# A minibinder against a putative pre-16S rRNA nuclease

The binder covered a mostly helical surface of its target, a putative pre-16S rRNA nuclease from Flavobacteriales. Nonpolar side chains from two target helices filled the middle of this patch, and lysines and arginines lay along its edges. The outcomes below, like the structures behind them, reflect how a predictive model saw the interface, and none came from an experiment.

Target sequence: MGKCLGIDFGLKRTGISISDETNKIAFPLKTVKSDSLINEIHNINKTEAIEKIIIGKPYDLKGNLLNIETNIISLVKLLKNKFPNILVNRIDERFTSKIAKQTILDSGIGKMKRRSKENIDKISATLILQSYLKKNNYD

Starting binder, 79 residues: DDDEDDDEELAEEIAEIEAMLAKIQKKLIKRLRKPYAKSKKKKKPGFFKSPEEIEEKARFVVSQLKKAMLKDILEEAAQ

The two are predicted to dock like this:
């Protein structure tokens, strides 16, 4: 049984999360430069048998689809080509991951620590994956 | 003497982080209640089943953030 990756895609930075072996619990894994994302997924897949990749849909809180969706569509095509045995799924997470990300940013905690943005991206990816796992009732 | 000063600075930094995390948790609960209240008013299935689920989600977020920040502090102290 393969694990799932959660992806919070951004133009510059991408947060990555990973599930446990039972696909019930999500954990933060790393934050990477977005232009190296395919290579990073390749490296993860070498040591973790990845079954699915879950990517958030880029809606704002009003329900408008953000322009970054065109970049994500291109990413999905590359993922399917490079990793034909890995399923790619999309999920709307605007009310959990976006609210959490914005709330952390609004707190000013990023001014206290230089790695806060990377941590926020990993946590956002974890929320995306955890929501997917809960909705799909993995055993 | 020197060890005590480093311990006091680390303890102060951790306390500052804990205070910020408590504020984040409160604000996150407040912000998550908005979509829950809207779904309840419109008789639609919402993202959350209950106010308890909102609090649980907020604690999860803060717990993950705390772990990441403490890891960063310990790594910086080791340099």
């Amino acid at each position: 049984m393969g694990k799932c990756l959660g992806i919070d895609f951004g133009l510059k930075r991408t947060g990555i999360s990973i599930s446990d072996e039972t696909n019930k619990i999500a954990f933060p894994l790393k934050t990477v430069k977005s232009d190296s994302l395919i290579n990073e997924i390749h490296n993860i897949n070498k040591t973790e048998a990845i079954e699915k990749i879950i990517i958030g849909k880029p809606y704002d809180l009003k329900g408008n689809l953000l322009n970054i969706e065109t970049n994500i569509i291109s990413l999905v095509k590359l993922l399917k080509n490079k990793f034909p045995n890995i399923l790619v799924n999309r999920i709307d997470e605007r009310f959990t991951s976006k609210i959490a990300k914005q709330t952390i940013l609004d707190s000013g905690i990023g001014k206290m620590k230089r790695r806060s943005k990377e941590n926020i991206d990993k946590i956002s990816a974890t929320l995306i994956l955890q929501s997917y796992l809960k909705k799909n009732n993995y055993d | 003497d020197d060890d005590e000063d480093d311990d006091e600075e680390l303890a102060e930094e951790i306390a500052e982080i804990e205070a910020m995390l408590a504020k984040i948790q409160k604000k996150l609960i407040k912000r998550l209640r908005k979509p829950y209240a809207k779904s309840k008013k419109k008789k639609k299935p919402g993202f959350f089943k209950s106010p308890e689920e909102i609090e649980e989600k907020a604690r999860f977020v803060v717990s993950q953030l705390k772990k990441a920040m403490l890891k960063d502090i310990l790594e910086e102290a080791a340099q």

The binder met the target with two helices and the loop between them. A script chose the swaps, and each step was made on and compared with the baseline, the best design up to that point. All swaps were in the binder.

## Step 1: M20F and P45E

M20, in the binder's first helix, rested against target S107 and I109, while P45 in the loop had no lasting contact. The pair of swaps brought a predicted gain and became the baseline.

F20 kept the methionine's partners and added target G108 and M112, and E45 stayed clear of the target. Binder K23 gained a hydrogen bond to the backbone of target S107, although binder D72 lost its bonds to target R115 and N119. A broad ring probably suited this stretch, where glycine leaves the backbone exposed, but neither swap was tested alone.

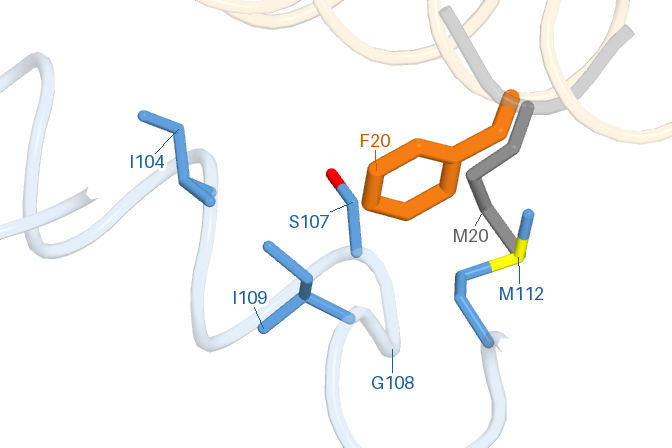
M20F beside target I104, S107, G108, I109 and M112, with the old side chain gray, the new one orange and target residues blue. The close-ups each come from a single predicted structure, whose polar contacts are dashed; a bond that most other predictions lack is treated as absent in the text.

## Step 2: E13I and E76S

Binder E13, in the first helix, formed salt bridges with target K113 and R114, and E76, in the second, paired with the same arginine. Replacing both led to a predicted loss, so the baseline stood.

I13 made no persistent contact, and S76 offered only a hydrogen bond to target K113. Taking two negative charges away from a positive loop was the likely cost, though each swap's share was unknown.

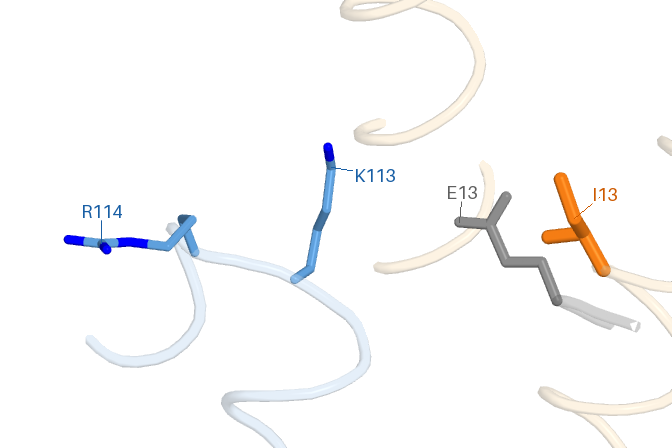
E13I with target K113 and R114.

## Step 3: E53H and Q64M

In the binder's second helix, E53 had a salt bridge to target K134 and Q64 leaned on target I123. The result was a predicted loss, and both swaps were dropped.

M64 spread across target I123, T126 and L127, but H53 found no regular partner. Histidine is mostly uncharged, and the missing salt bridge may have outweighed the added nonpolar contact. The methionine could also have contributed to the loss.

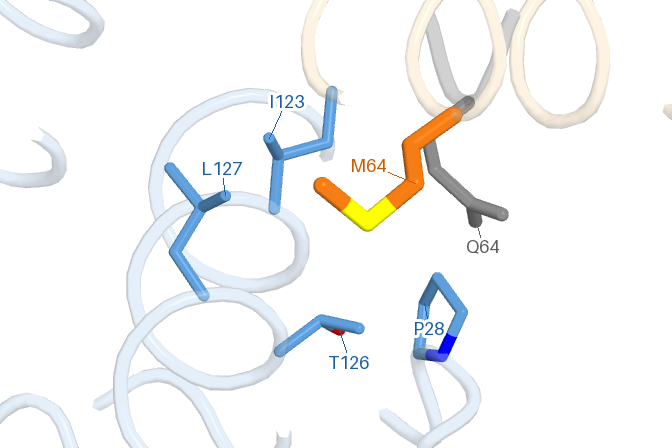
Q64M with target P28, I123, T126 and L127.

## Step 4: A68V

A68, in the binder's second helix, sat against target N119. Valine left the prediction essentially unchanged and was not kept.

V68 reached target P28 as well, while binder Q64 lost touch with target I123. One small contact seemed to have been traded for another.

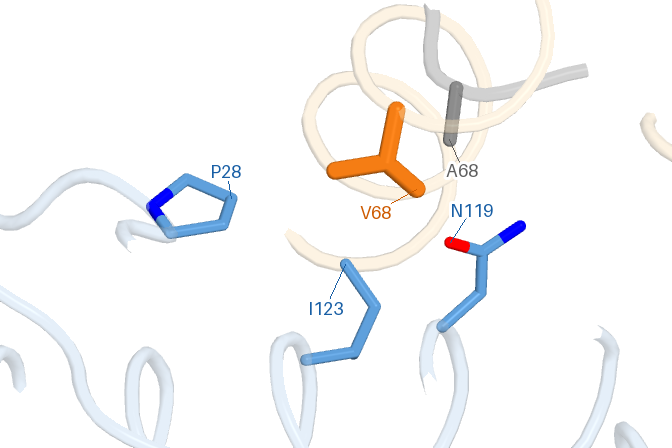
A68V with target P28, N119 and I123.

## Step 5: F60V and E76R

Binder F60 lay across target T126, L127 and Q130, and binder E76 was paired with target R114. A large predicted loss followed, and the pair was discarded.

V60 no longer held any contact, and R76 put a positive charge near target K113. The salt bridge between binder E13 and target R114 also disappeared. Stripping a ring from the middle of the interface and introducing repulsion at its edge were both plausible causes, and this step could not separate them.

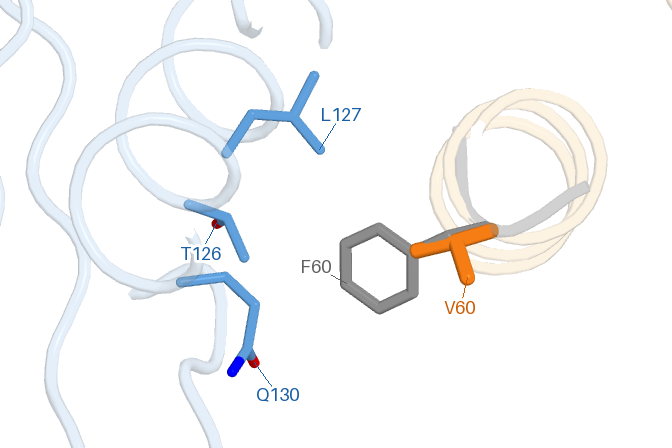
F60V with target T126, L127 and Q130.

## Step 6: K57Y

K57, in the binder's second helix, only grazed target S131. Tyrosine produced a predicted gain and joined M20F and P45E in the baseline.

Y57 lay against target T96 and hydrogen-bonded to the backbone of S97. Nearby, binder F47 gave up target F95 and picked up K134, and farther off, binder D72 recovered its bond to target N119. Tyrosine probably helped by supplying both a rigid surface and a hydrogen bond where the flexible lysine had done little.

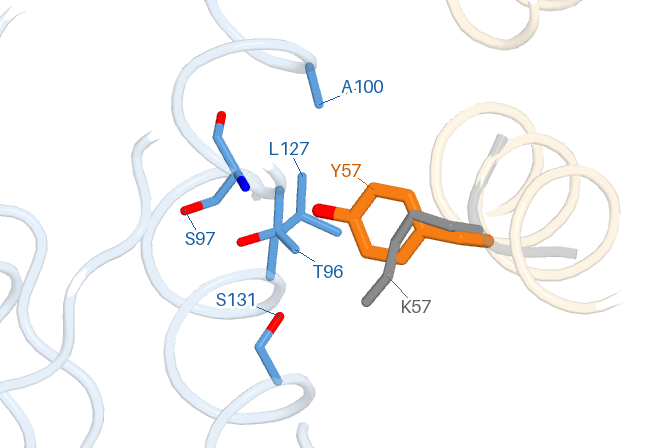
K57Y with target T96, S97, A100, L127 and S131.

## Step 7: K26R

K26, in the binder's first helix, had no consistent contact with the target. The swap came out level with the baseline and was set aside.

R26 made no contact either. Keeping the same charge away from the interface presumably altered little that the target could sense.

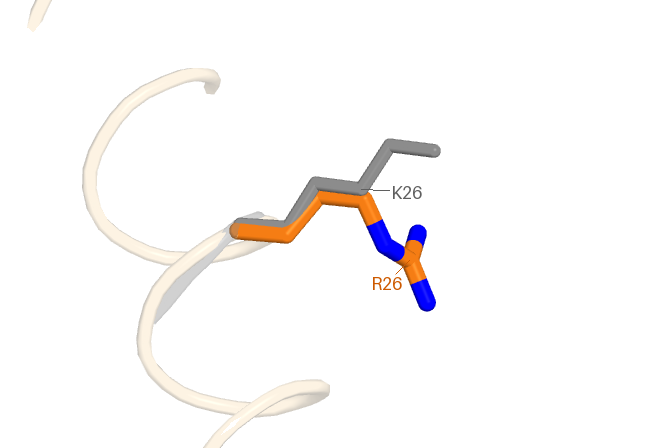
K26R, with no target residue near enough to draw.

## Step 8: L32H and D72Y

L32, in the binder's first helix, touched target I99, and D72, in the second, hydrogen-bonded to target N119. Together the swaps caused a large predicted loss and went no further.

H32 still met I99 and bonded to the backbone of target F95, but Y72 merely brushed target R114, S116 and N119. Binder Y57 lost its bond to target S97, and binder P35 left target F95. A polar ring may have disturbed the nonpolar patch, or the aspartate may have been missed beside the basic loop. Either or both could have been responsible.

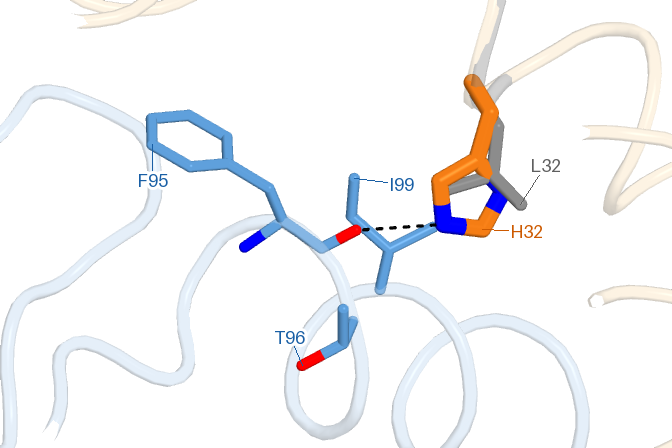
L32H with target F95, T96 and I99.

## Step 9: F47L

From the binder's loop, F47 reached target T96, S131 and K134. Leucine gave a predicted loss, so the phenylalanine stayed.

L47 retained only T96. The likely trouble was that it gave up the target helix bearing S131 and K134 and offered nothing in exchange.

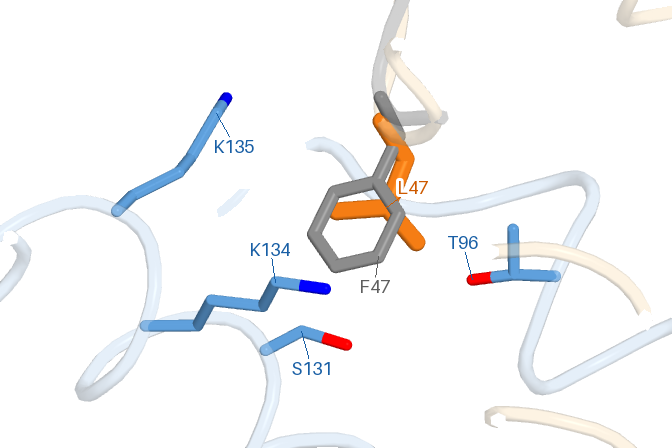
F47L with target T96, S131, K134 and K135.

## Step 10: F47E and L65I

Binder F47 again started against target T96, S131 and K134, while L65, in the second helix, touched target I104 and I123. This combination showed neither a predicted gain nor a loss, and the baseline remained.

E47 contacted target F95 and T96 and formed a salt bridge with K135, whereas I65 kept only I104. Unlike leucine, glutamate may have made up for the missing ring through charge pairing, although the second swap blurred that comparison.

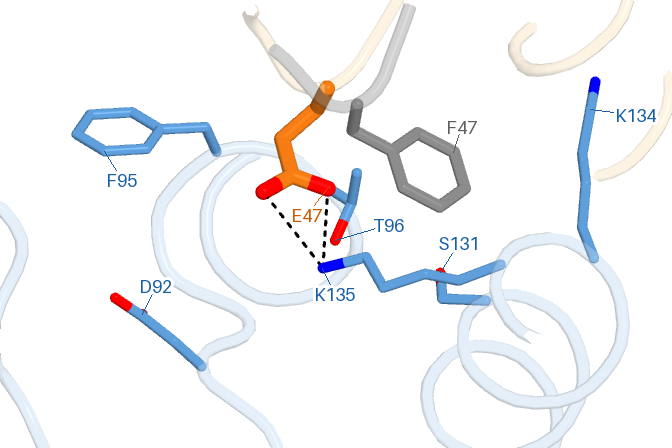
F47E with target D92, F95, T96, S131, K134 and K135.

## Step 11: I24F

I24, a helical turn from F20 in the binder, nestled against target I104 and S107. The swap ended in a predicted loss and was rejected.

F24 touched target T103 and I104 instead. Binder E16 and F20 both lost target M112, and binder K23 lost its bond to the backbone of target S107. The ring was probably too bulky here and displaced its neighbors from the target.

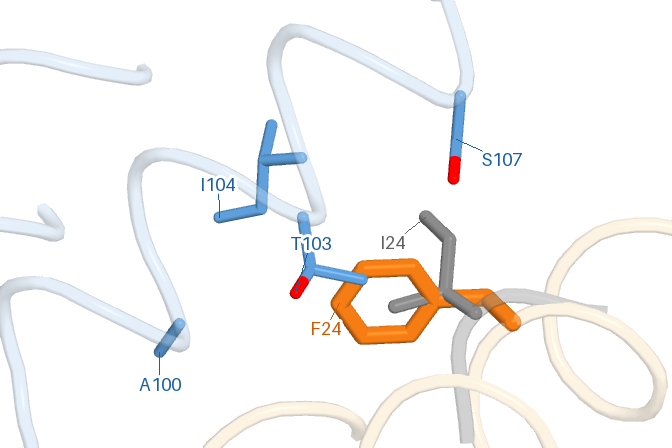
I24F with target A100, T103, I104 and S107.

## Step 12: L65M

Binder L65 spanned target I104 and I123. Methionine made no appreciable difference to the prediction, and leucine was retained.

M65 touched the same isoleucines. This site apparently accepted more than one shape of medium-sized nonpolar side chain.

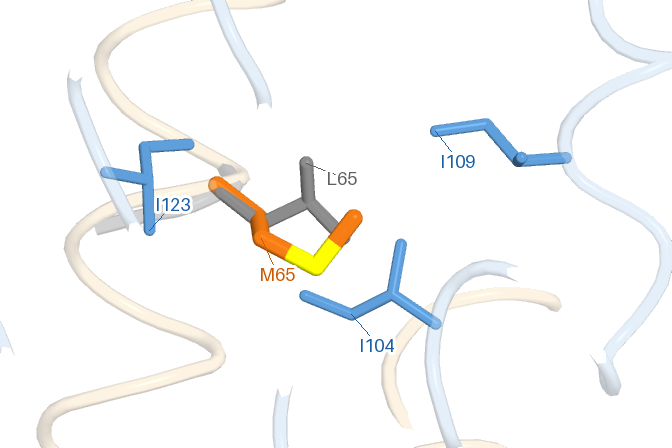
L65M with target I104, I109 and I123.

## Step 13: K43G

K43, in the binder's loop, had no stable partner on the target. With glycine the prediction held steady, and the swap was not carried forward.

G43 also stayed off the target. Neither the lost charge nor the extra backbone freedom appeared to matter at this spot.

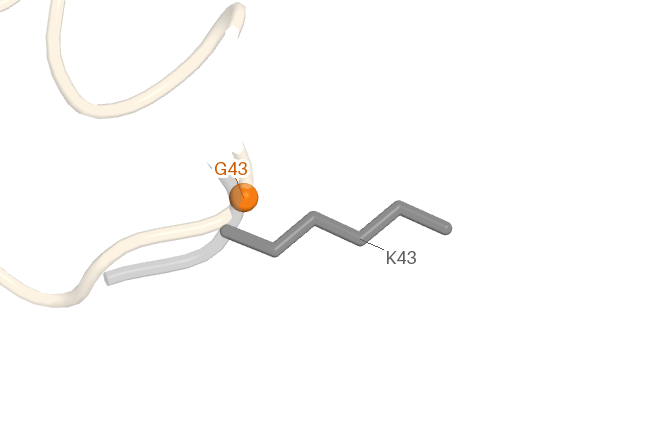
K43G, with no target residue within drawing range.

## Step 14: P35L

P35, in the binder's first helix, lay against target F95. The outcome was roughly a tie, leaving the baseline in place.

L35 touched F95 too. Binder E56 gained a salt bridge to target K134, while binder F47 lost that lysine and binder F48 lost target T96. Leucine generally suits a helix better than proline, but the shifts around it may have canceled out.

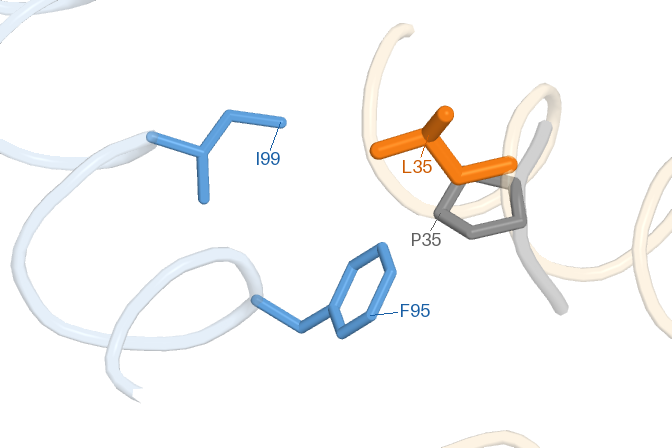
P35L with target F95 and I99.

## Step 15: P35L and A68L

Binder P35 touched target F95, and binder A68 touched target N119. Putting leucine at both positions yielded no clear predicted change, and neither was adopted.

L35 reached target F95 and I99, and L68 extended over target P28, N119, K122 and I123. Binder Q64 lost target I123, as it had with valine, and binder M69 lost target M112. A larger residue at 68 again seemed to gain contact at its neighbors' expense.

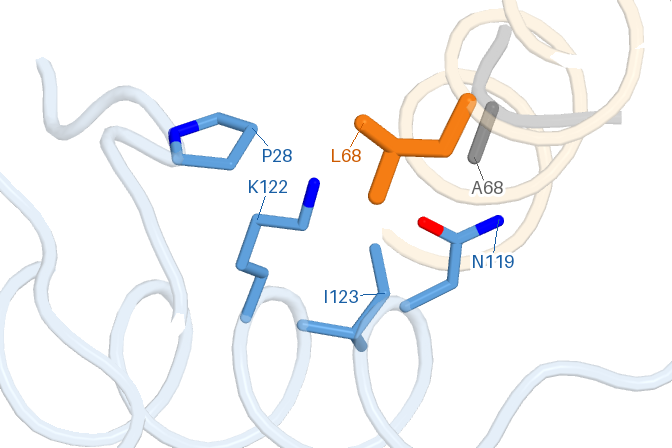
A68L with target P28, N119, K122 and I123.

## Step 16: K27L and K41E

In the binder's first helix, K27 lay along target T103 and hydrogen-bonded to S107, while K41 had no sustained contact. The design finished about even with the baseline, which was kept.

L27 preserved the T103 contact without the hydrogen bond, and E41 did not engage the target. The lysine's nonpolar stem may have mattered more than its tip, though an offsetting effect of K41E could not be excluded.

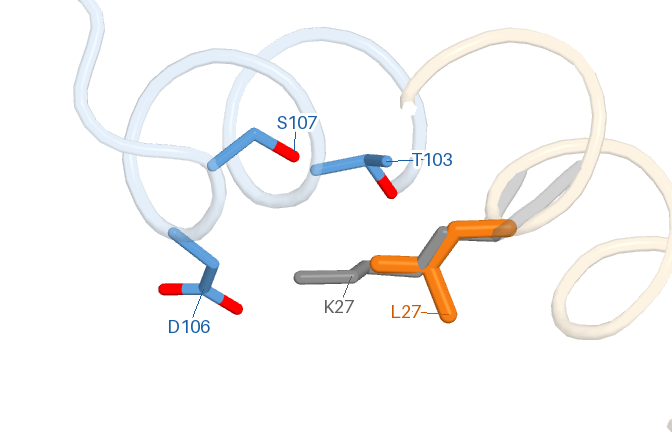
K27L with target T103, D106 and S107.

## The final design

The best design came from step 6 and carried M20F, P45E and K57Y. It showed a large predicted gain over the start, and its interface was modelled with confidence.

Final binder: DDDEDDDEELAEEIAEIEAFLAKIQKKLIKRLRKPYAKSKKKKKEGFFKSPEEIEEYARFVVSQLKKAMLKDILEEAAQ

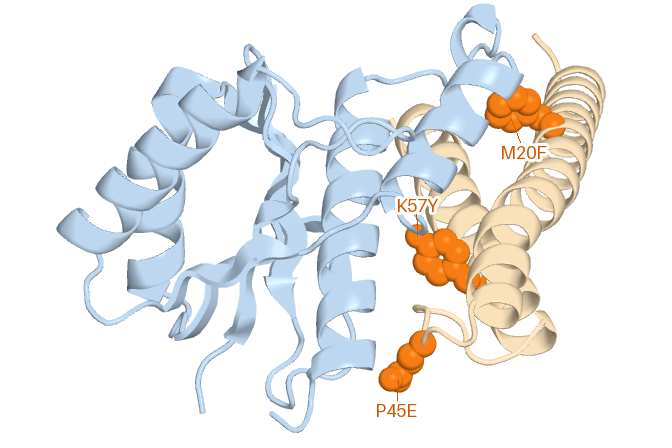
The final complex, with the target pale blue, the binder pale orange and the side chains that differ from the start as orange spheres.

## What this target wants from a binder

The predictions favored aromatic residues at particular binder positions. The clearest case was tyrosine at 57, against target T96 and the S97 backbone. Phenylalanine at 20, over target S107 to M112, and at 60, over L127 and Q130, was supported only by paired swaps. At 47 phenylalanine beat leucine, and glutamate facing target K135 was a possible alternative.

Between the rings, the modelled interface relied on aliphatic side chains at binder positions 24, 28, 32, 61 and 65, covering target I99, A100, I104, I123 and L127. Positions 28 and 61 went untested, as did binder R31, which paired with target D106. At the edges, the predictions favored keeping binder E13 and E76 beside target K113 and R114, E53 beside K134, and D72 beside N119, all on evidence from paired swaps.

The changes to avoid were a bulky ring at 24, leucine at 47, a small residue at 60 together with a positive charge at 76, and histidine at 32 together with tyrosine at 72. Larger side chains at 35 and 68 brought no predicted gain, and neither did the swaps at 26 and 43, away from the target.